# Mutating a nanobody against alkyl hydroperoxide reductase

Target, alkyl hydroperoxide reductase from Endozoicomonas: MRRFISYPVMGLVLAAMLSACSQSEFTDSSGKGVNLNDDQGRWLALNIWADWCDPCREEIPELNAVYQSDAIRVLGYDFDNSQGAELDNKIAKLAIGFPVVTSSPIDNLKTQTPQVLPATFIINPQGQLVETLYGPQTQNTIEQVIRKQQKKVTVGG

Starting nanobody, numbered sequentially along the chain: QVQLVESGGGLVQAGGSLRLSCAASGFTISEYSTHWYRQAPGKEREWVAAIFASDGATHYADSVKGRFTISRDNAKNTVYLQMNSLKPEDTAVYYCNVKGVDRLYRLSEYWGQGTQVTVSA

Structure prediction before any mutation:
């Protein structure tokens, strides 16, 4: 089952953001706008998680460490697409230290909903999905994948 | 053969109580996180409550917190939703859903057929 995402609060926020003449691809759980691309050239690890998923919960400290290094962007998305207080409670209970977007990235990444959890999308600075990692990851595995992807860009040139 | 069967729905007056059951066959229900969803006529299906496989932790939507209690009886392979202080807005078809990942992290998800709860003013 997929819930229809209702954005009545989003509608009010969107009107305010339209007054500012710009709009981001996503809004995180704190109301901040977020895009998949990055003007500073950073790569992005976008992690799909669920609070009922034990390996998802077990990998959160590794993703927090990636986020705290400030070399790689980290975003989360709740597989169950929870919103508001429900989402905030999950973020707190799982001790997620990185921003969580409130709408599904699947269509923006031109990919399919994962059949494995956790799943981590590796996204280049242009906002394009280049690799999907299935199962729990470590700070080291994420960093190694991105280094390998960076070498492909410099060599394939 | 995997099956989830909901029961315990019915007609009740506002302020009353019902207990829904979700009986599993063909698998061990405690190995999965069990969720209750509900769908009122003309509305999207919404999440209500969950009990997790690993630690048995319970979670509730704000709209039902303090009134509904989810529990699991492993000997009967059944999850329950005790619904107290029922309101007309709780009127819906209630669905049992189980979710889990295996040792290869593959998702599994099963749904029951639903049970009707009707709360009269």
């Amino acid at each position: 089952m997929r819930r229809f995402i209702s954005y009545p609060v989003m509608g009010l926020v969107l009107a305010a953001m339209l007054s500012a003449c710009s709009q981001s691809e996503f809004t995180d759980s704190s109301g901040k706008g977020v895009n998949l691309n990055d003007d500073q050239g950073r790569w992005l690890a976008l992690n799909i998680w669920a609070d009922w998923c034990d390996p998802c919960r077990e990998e959160i400290p590794e993703l927090n460490a990636v986020y705290q290094s400030d070399a790689i962007r980290v975003l989360g998305y709740d597989f169950d697409n929870s919103q508001g207080a429900e989402l905030d409670n999950k973020i707190a209970k799982l001790a997620i230290g990185f921003p969580v977007v409130t709408s599904s990235p699947i269509d923006n990444l031109k990919t399919q909903t994962p059949q494995v959890l956790p799943a981590t999308f590796i996204i280049n600075p242009q906002g394009q999905l280049v690799e999907t990692l299935y199962g729990p990851q470590t700070q080291n595995t994420i960093e190694q994948v991105i280094r390998k992807q960076q070498k492909k860009v410099t060599v394939g040139g | 053969q995997v099956q989830l069967v909901e029961s315990g729905g019915g007609l009740v007056q506002a302020g009353g109580s019902l207990r829904l059951s979700c009986a599993a066959s063909g698998f061990t229900i405690s190995e999965y996180s069990t969720h209750w969803y509900r769908q009122a006529p003309g509305k999207e299906r919404e999440w209500v409550a969950a009990i997790f496989a690993s630690d048995g932790a319970t979670h509730y939507a704000d709209s039902v917190k303090g009134r509904f209690t989810i529990s699991r009886d492993n000997a009967k392979n059944t999850v329950y939703l005790q619904m107290n202080s029922l309101k007309p807005e709780d009127t819906a078809v209630y669905y049992c859903n189980v979710k889990g990942v295996d040792r290869l992290y593959r998702l599994s998800e099963y749904w029951g057929q639903g049970t009707q709860v009707t709360v009269s003013a």

All structures and outcomes here are computed predictions, and none has been checked by experiment.

## Tyr105Val

Q: Tyr105, in the nanobody's CDR3, lies against the target's Pro55, Gly135 and Pro136 and shares a backbone hydrogen bond with its Leu117. How does valine compare with the starting design, our first reference?

A: The mutant scores far below the reference, and no reliable binding pose emerges. Valine probably cannot cover the proline and glycine surface as a flat ring does.

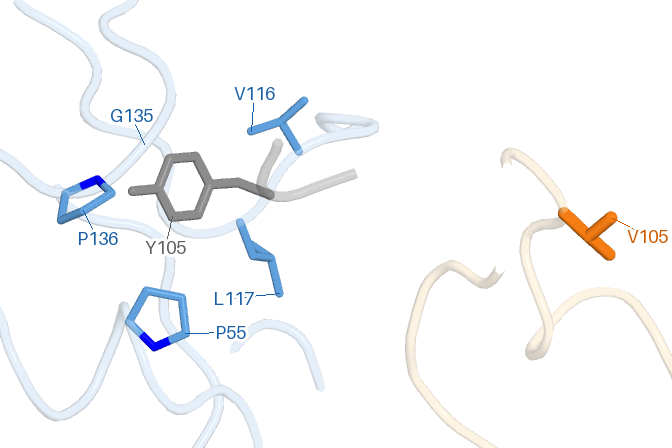
Tyr105Val overlaid on the reference pose near target Pro55, Gly135 and Pro136, with the old side chain gray, the new one orange and target residues blue. Only one of the repeated predictions is pictured each time, with dashes for its possible hydrogen bonds; some don't hold up in repeat predictions, and the text doesn't count them.

## Ser33Ile

Q: Ser33 in CDR1 rests against the target's Trp52. What happens when it becomes the larger, hydrophobic isoleucine?

A: Predicted affinity is much lower, and the nanobody's placement becomes uncertain. Although tryptophan often pairs well with hydrophobic groups, this spot may only have room for a small side chain.

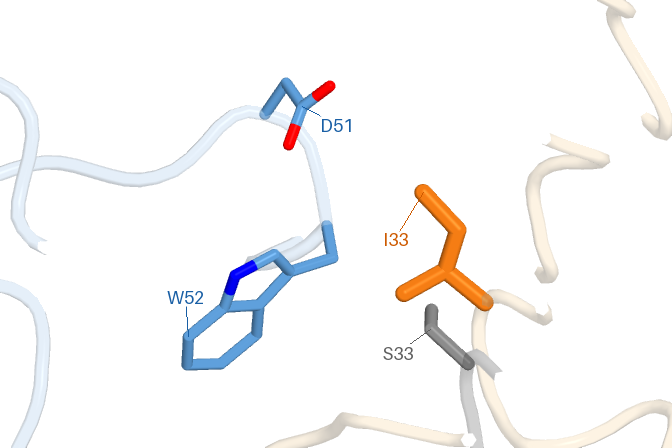
Ser33Ile beside target Asp51 and Trp52.

## Glu109Gln

Q: Glu109 in CDR3 has no consistent contact with the target. Does replacing its acid with a neutral amide matter?

A: Glu109Gln is expected to enhance affinity, and this mutant becomes the reference. Gln109 just grazes the target's Phe79, while the nanobody's Leu107 loses its packing against target Gln115 and Leu117. These contacts do not explain the gain, though shedding a negative charge near a site with several acidic residues may help.

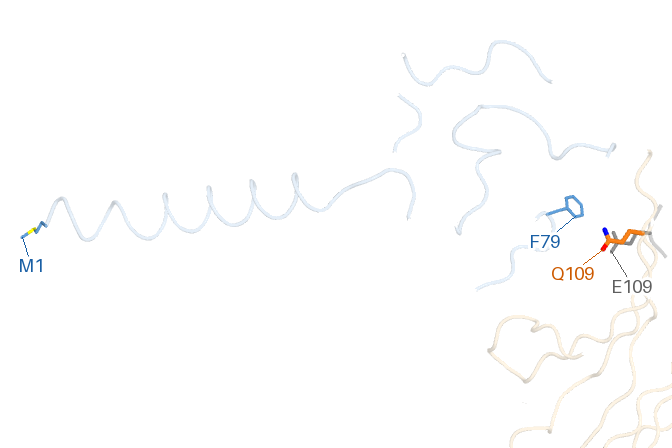
Glu109Gln with target Met1 and Phe79.

## Gly100Phe

Q: Gly100 in CDR3 only brushes the target's Trp52. What does an aromatic ring do here?

A: The mutant is far inferior by the score and yields no dependable pose. A bulky, rigid ring may crowd the loop where it passes that tryptophan.

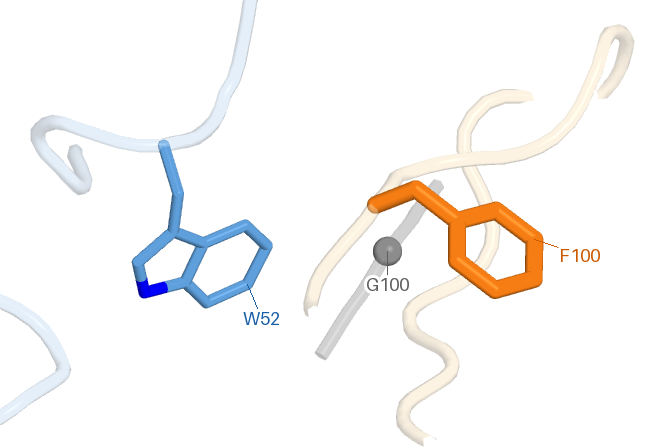
Gly100Phe next to target Trp52.

## Tyr105Arg

Q: The nanobody's Tyr105 covers the target's Pro55, Gly135 and Pro136. Can arginine, long and flat at its tip, take over?

A: This mutation is expected to reduce affinity sharply, and the complex cannot be modelled with confidence. A flexible, charged chain is probably a poor match for this largely nonpolar patch.

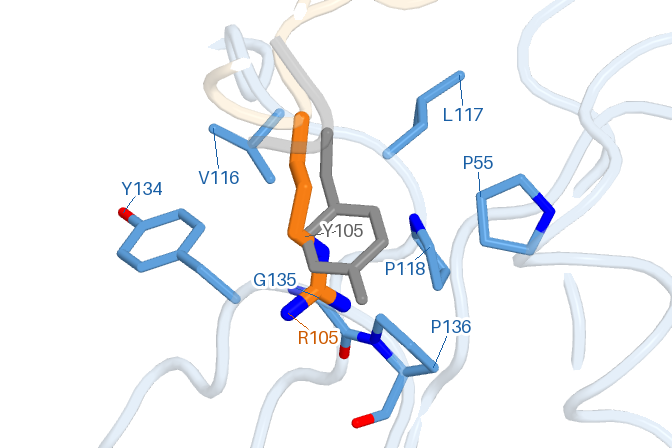
Tyr105Arg overlaid on the reference pose near target Pro55, Tyr134, Gly135 and Pro136.

## Lys99Tyr

Q: In the reference, Lys99 of CDR3 lies along the target's Trp52 and forms a salt bridge with its Asp80. How does tyrosine fare?

A: It scores far below the reference, with no trustworthy pose. Lysine offers a slim hydrocarbon stem to the tryptophan and a positive tip to the aspartate. Tyrosine cannot form that salt bridge and may also be too wide.

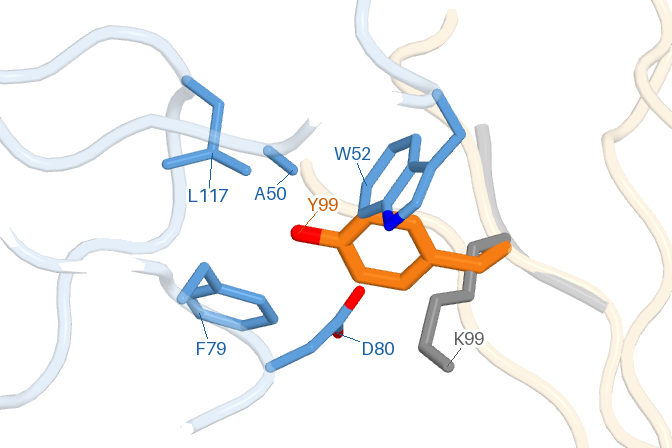
Lys99Tyr overlaid on the reference pose near target Trp52, Phe79 and Asp80.

## Arg103Ser

Q: Arg103 sits in CDR3 without any lasting target contact. What follows from shortening it to serine?

A: Predicted affinity is higher, so Arg103Ser joins Glu109Gln in the reference. Serine makes no lasting contact either, leaving the gain unexplained at the interface. An effect on the loop's shape is one possibility.

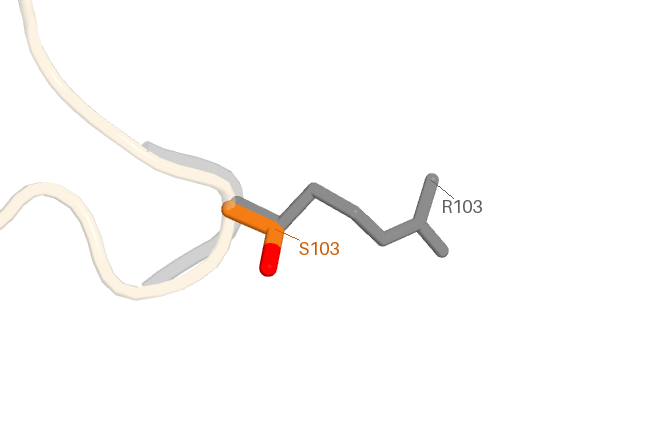
Arg103Ser, with no target residue near enough to be drawn.

## Gly100Arg

Q: The nanobody's Gly100 still makes only glancing contact with the target's Trp52. What if it becomes arginine?

A: The mutant is superior by the score and is carried forward as the reference. Arg100 itself only brushes Trp52, but the nanobody's neighboring Val101 now packs against that ring. Arginine may settle the loop while its flexible, polar chain avoids the crowding suspected for phenylalanine.

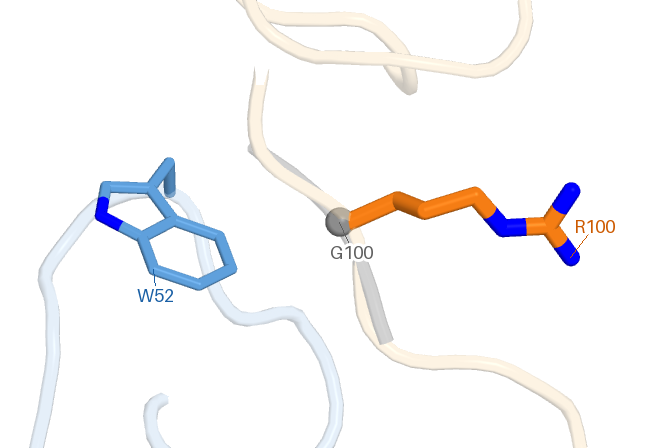
Gly100Arg next to target Trp52.

## Ser54Arg

Q: Ser54 in CDR2 hydrogen-bonds to the target's Asp54. How does a positively charged arginine compare?

A: Ser54Arg scores below the reference, even though Arg54 forms a salt bridge with that aspartate. The target's Arg57 is close by, so repulsion or the extra length may cost more than the ion pair returns.

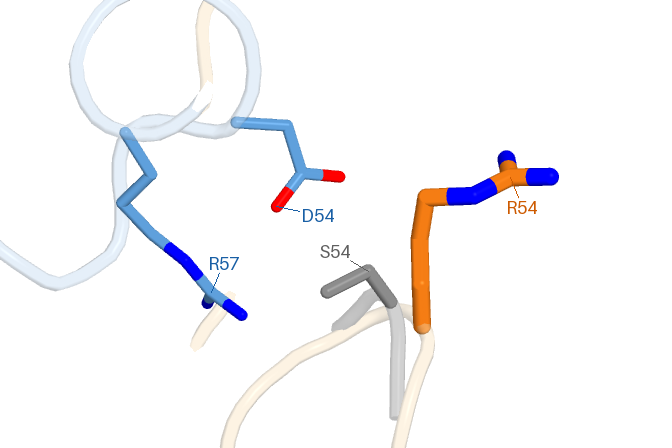
Ser54Arg with target Asp54 and Arg57.

## Tyr105Glu

Q: The ring of the nanobody's Tyr105 sits on the target's Pro55, Gly135 and Pro136. What does glutamate do in its place?

A: Predicted affinity is far lower, and no convincing pose is found. Like valine and arginine, glutamate lacks an aromatic ring, which suggests that this surface needs one.

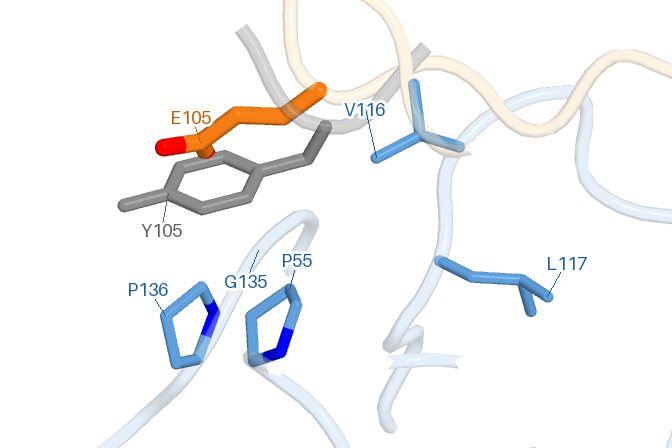
Tyr105Glu overlaid on the reference pose near target Pro55, Gly135 and Pro136.

## Asp55Ser

Q: Asp55 in CDR2 has no steady partner on the target. Does swapping its charge for serine's hydroxyl make a difference?

A: The mutant scores about level with the reference and is not kept. Ser55 finds no steady partner either, so the charge here seems to contribute little.

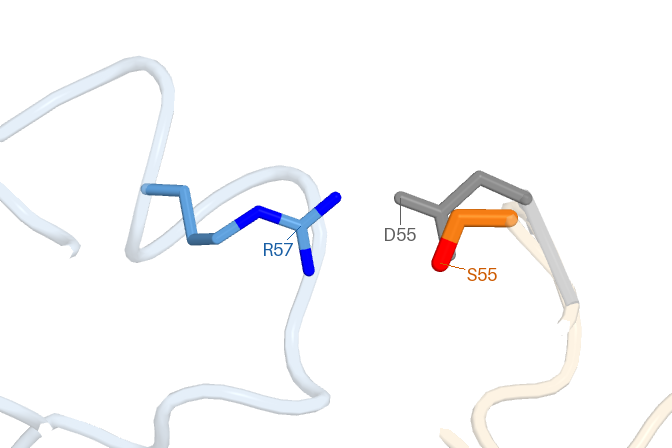
Asp55Ser near target Arg57.

## Arg106Asn

Q: Arg106 in CDR3 makes only light contact with the target's Gln115 and Val116. What is the effect of asparagine?

A: The mutation is expected to reduce affinity greatly, and the pose becomes unreliable. Such light contacts do not account for the loss. Arg106 may help hold the nanobody's flanking Tyr105 and Leu107 in position for their backbone hydrogen bonds to the target.

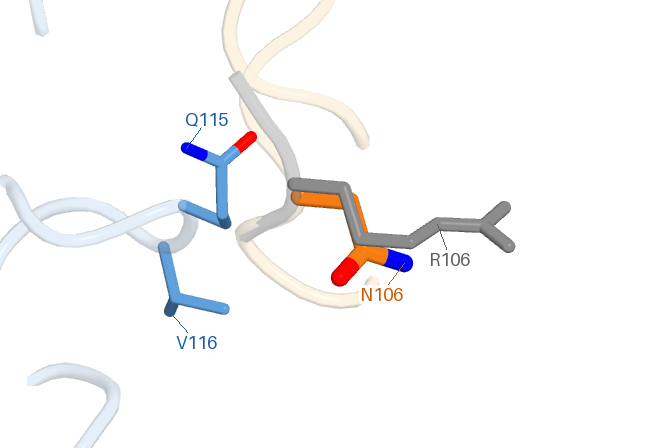
Arg106Asn beside target Gln115 and Val116.

## Asp55Glu

Q: The nanobody's Asp55 forms no persistent target contact. What happens with glutamate, which keeps the charge but reaches farther?

A: Predicted affinity is essentially unchanged, and the reference keeps aspartate. Glu55 gains no persistent contact, even with the target's Arg57 nearby. As serine also suggested, this position appears tolerant.

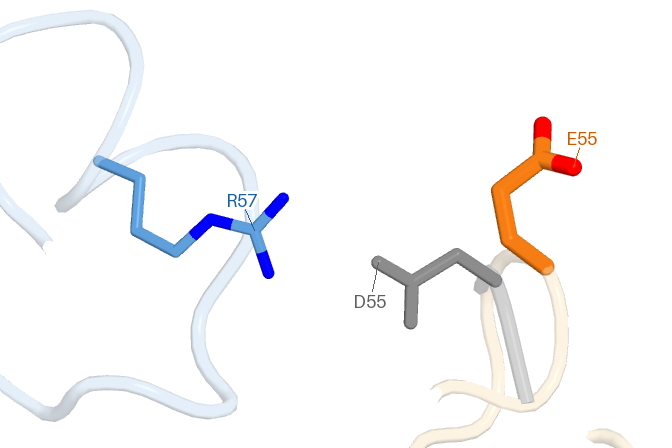
Asp55Glu near target Arg57.

## Ser33Arg

Q: The nanobody's Ser33 touches the target's Trp52. How does arginine, which can stack on aromatic rings, perform here?

A: It is far inferior by the score, with no credible pose. Isoleucine and arginine differ in chemistry but are both larger than serine, so limited space is the likeliest common cause.

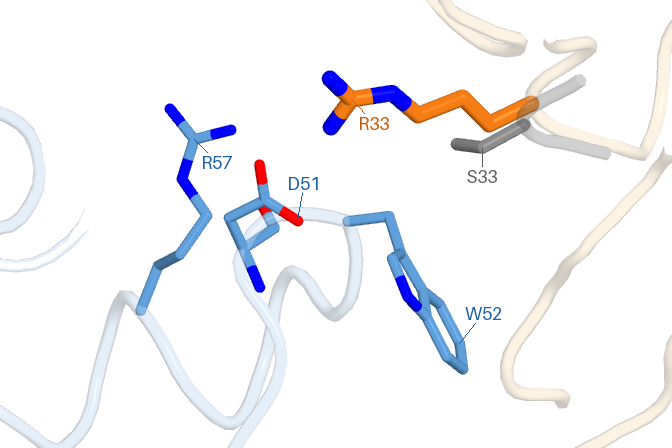
Ser33Arg with target Asp51, Trp52 and Arg57.

## Tyr105Phe

Q: The nanobody's Tyr105 packs against the target's Pro55, Gly135 and Pro136, and its backbone bonds to target Leu117. What if only the hydroxyl is removed?

A: The mutant scores below the reference, though the drop is smaller than for the other replacements here. Phe105 keeps the same packing and backbone bond. The ring therefore seems to do most of the work, while the hydroxyl adds something the contacts do not reveal.

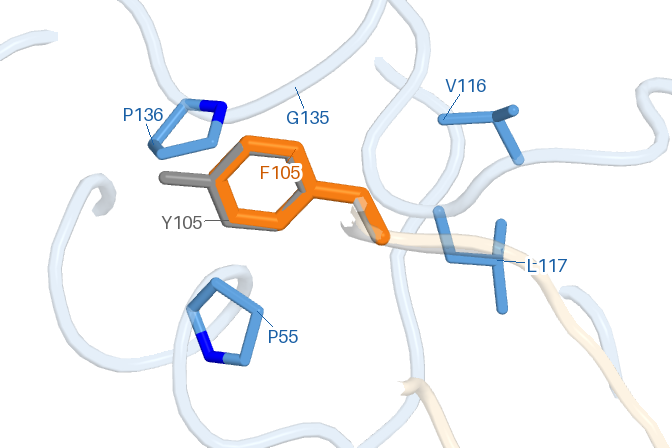
Tyr105Phe with target Pro55, Leu117, Gly135 and Pro136.

## His35Trp

Q: His35 in CDR1 packs against the target's Trp52. How does the larger ring system of tryptophan compare?

A: Predicted affinity is much lower. Trp35 still meets the target's Trp52, but the nanobody's Ser33 loses its contact with that residue. The added bulk probably disturbs a close fit.

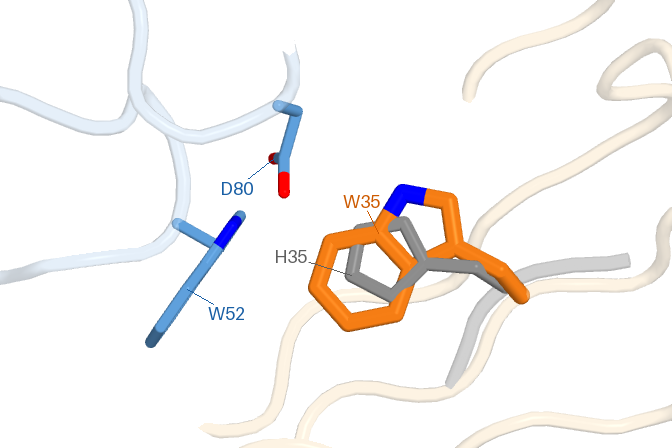
His35Trp with target Trp52 and Asp80.

## Arg100Leu

Q: Arg100, now part of the reference's CDR3, just skims the target's Trp52. What does a hydrophobic leucine do there?

A: Arg100Leu is expected to reduce affinity. Leucine also just skims the ring, and the nanobody's Ser33 no longer packs against it. Together with the phenylalanine result, this suggests that a flexible, polar chain suits the position better than hydrophobic bulk.

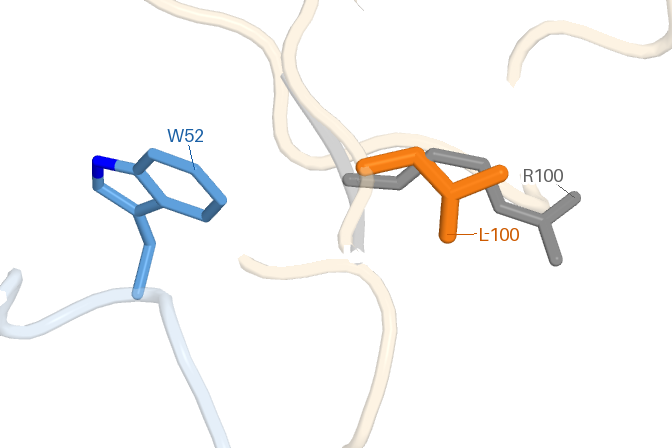
Arg100Leu next to target Trp52.

## Phe52Tyr

Q: Phe52 in CDR2 lies against the target's Asp51 and Trp52. What comes of adding a hydroxyl?

A: The mutant scores far below the reference, although Tyr52 keeps both contacts and adds a hydrogen bond to target Asp51. The contacts alone do not explain this. Burying the hydroxyl may cost more than its bond repays.

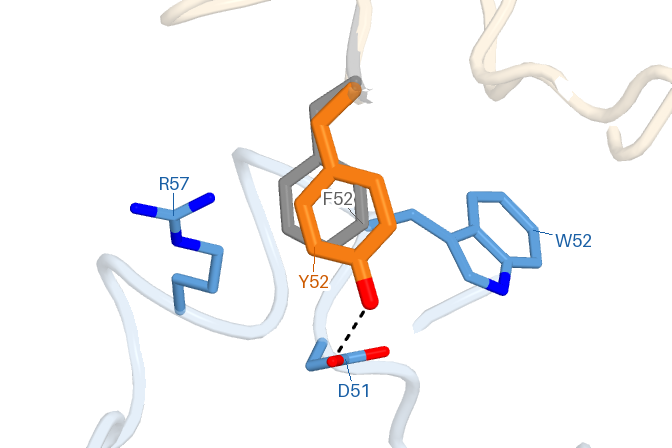
Phe52Tyr with target Asp51, Trp52 and Arg57.

## What the target wants from a binder

The best design carries Gly100Arg, Arg103Ser and Glu109Gln, scores far above the start and has a confidently predicted interface.

Final nanobody: QVQLVESGGGLVQAGGSLRLSCAASGFTISEYSTHWYRQAPGKEREWVAAIFASDGATHYADSVKGRFTISRDNAKNTVYLQMNSLKPEDTAVYYCNVKRVDSLYRLSQYWGQGTQVTVSA

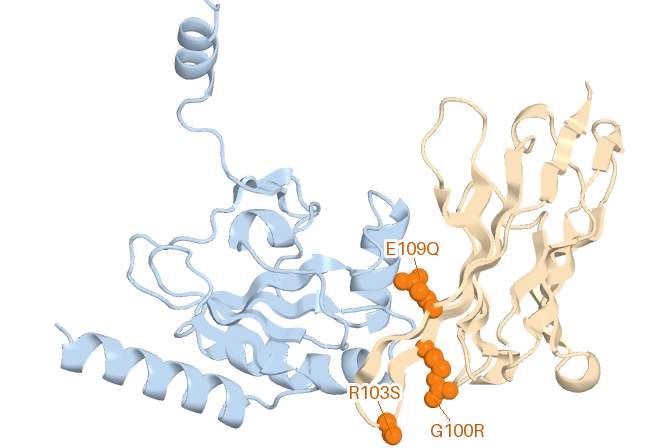
The whole final complex, with the target pale blue, the nanobody pale orange and side chains that differ from the start as orange spheres.

The predictions favor a close fit around the target's Trp52, which is surrounded by the nanobody's Ser33, His35, Phe52, Lys99, Val101 and Leu107. They favor a small side chain at 33, a modest ring at 35, a ring without a hydroxyl at 52, and lysine at 99 to pair with target Asp80.

The target's Pro55, Gly135 and Pro136 call for an aromatic ring at nanobody position 105, preferably tyrosine. The backbones of Tyr105 and Leu107 bond to target Leu117 and Gln115, and arginine is favored over asparagine between them. Elsewhere, the nanobody's Ser54 hydrogen-bonds to target Asp54. Its His59 bonds to target Lys93 and its Trp47 rests on target Glu86, though neither was mutated.

The predicted gains come from CDR3 positions with little or no direct contact: arginine at 100, serine at 103 and glutamine at 109. The predictions argue against enlarging the residues that pack on the target's Trp52, placing hydrophobic bulk at nanobody position 100, or removing the ring at 105. They also caution against assuming that a new salt bridge or hydrogen bond makes a better design.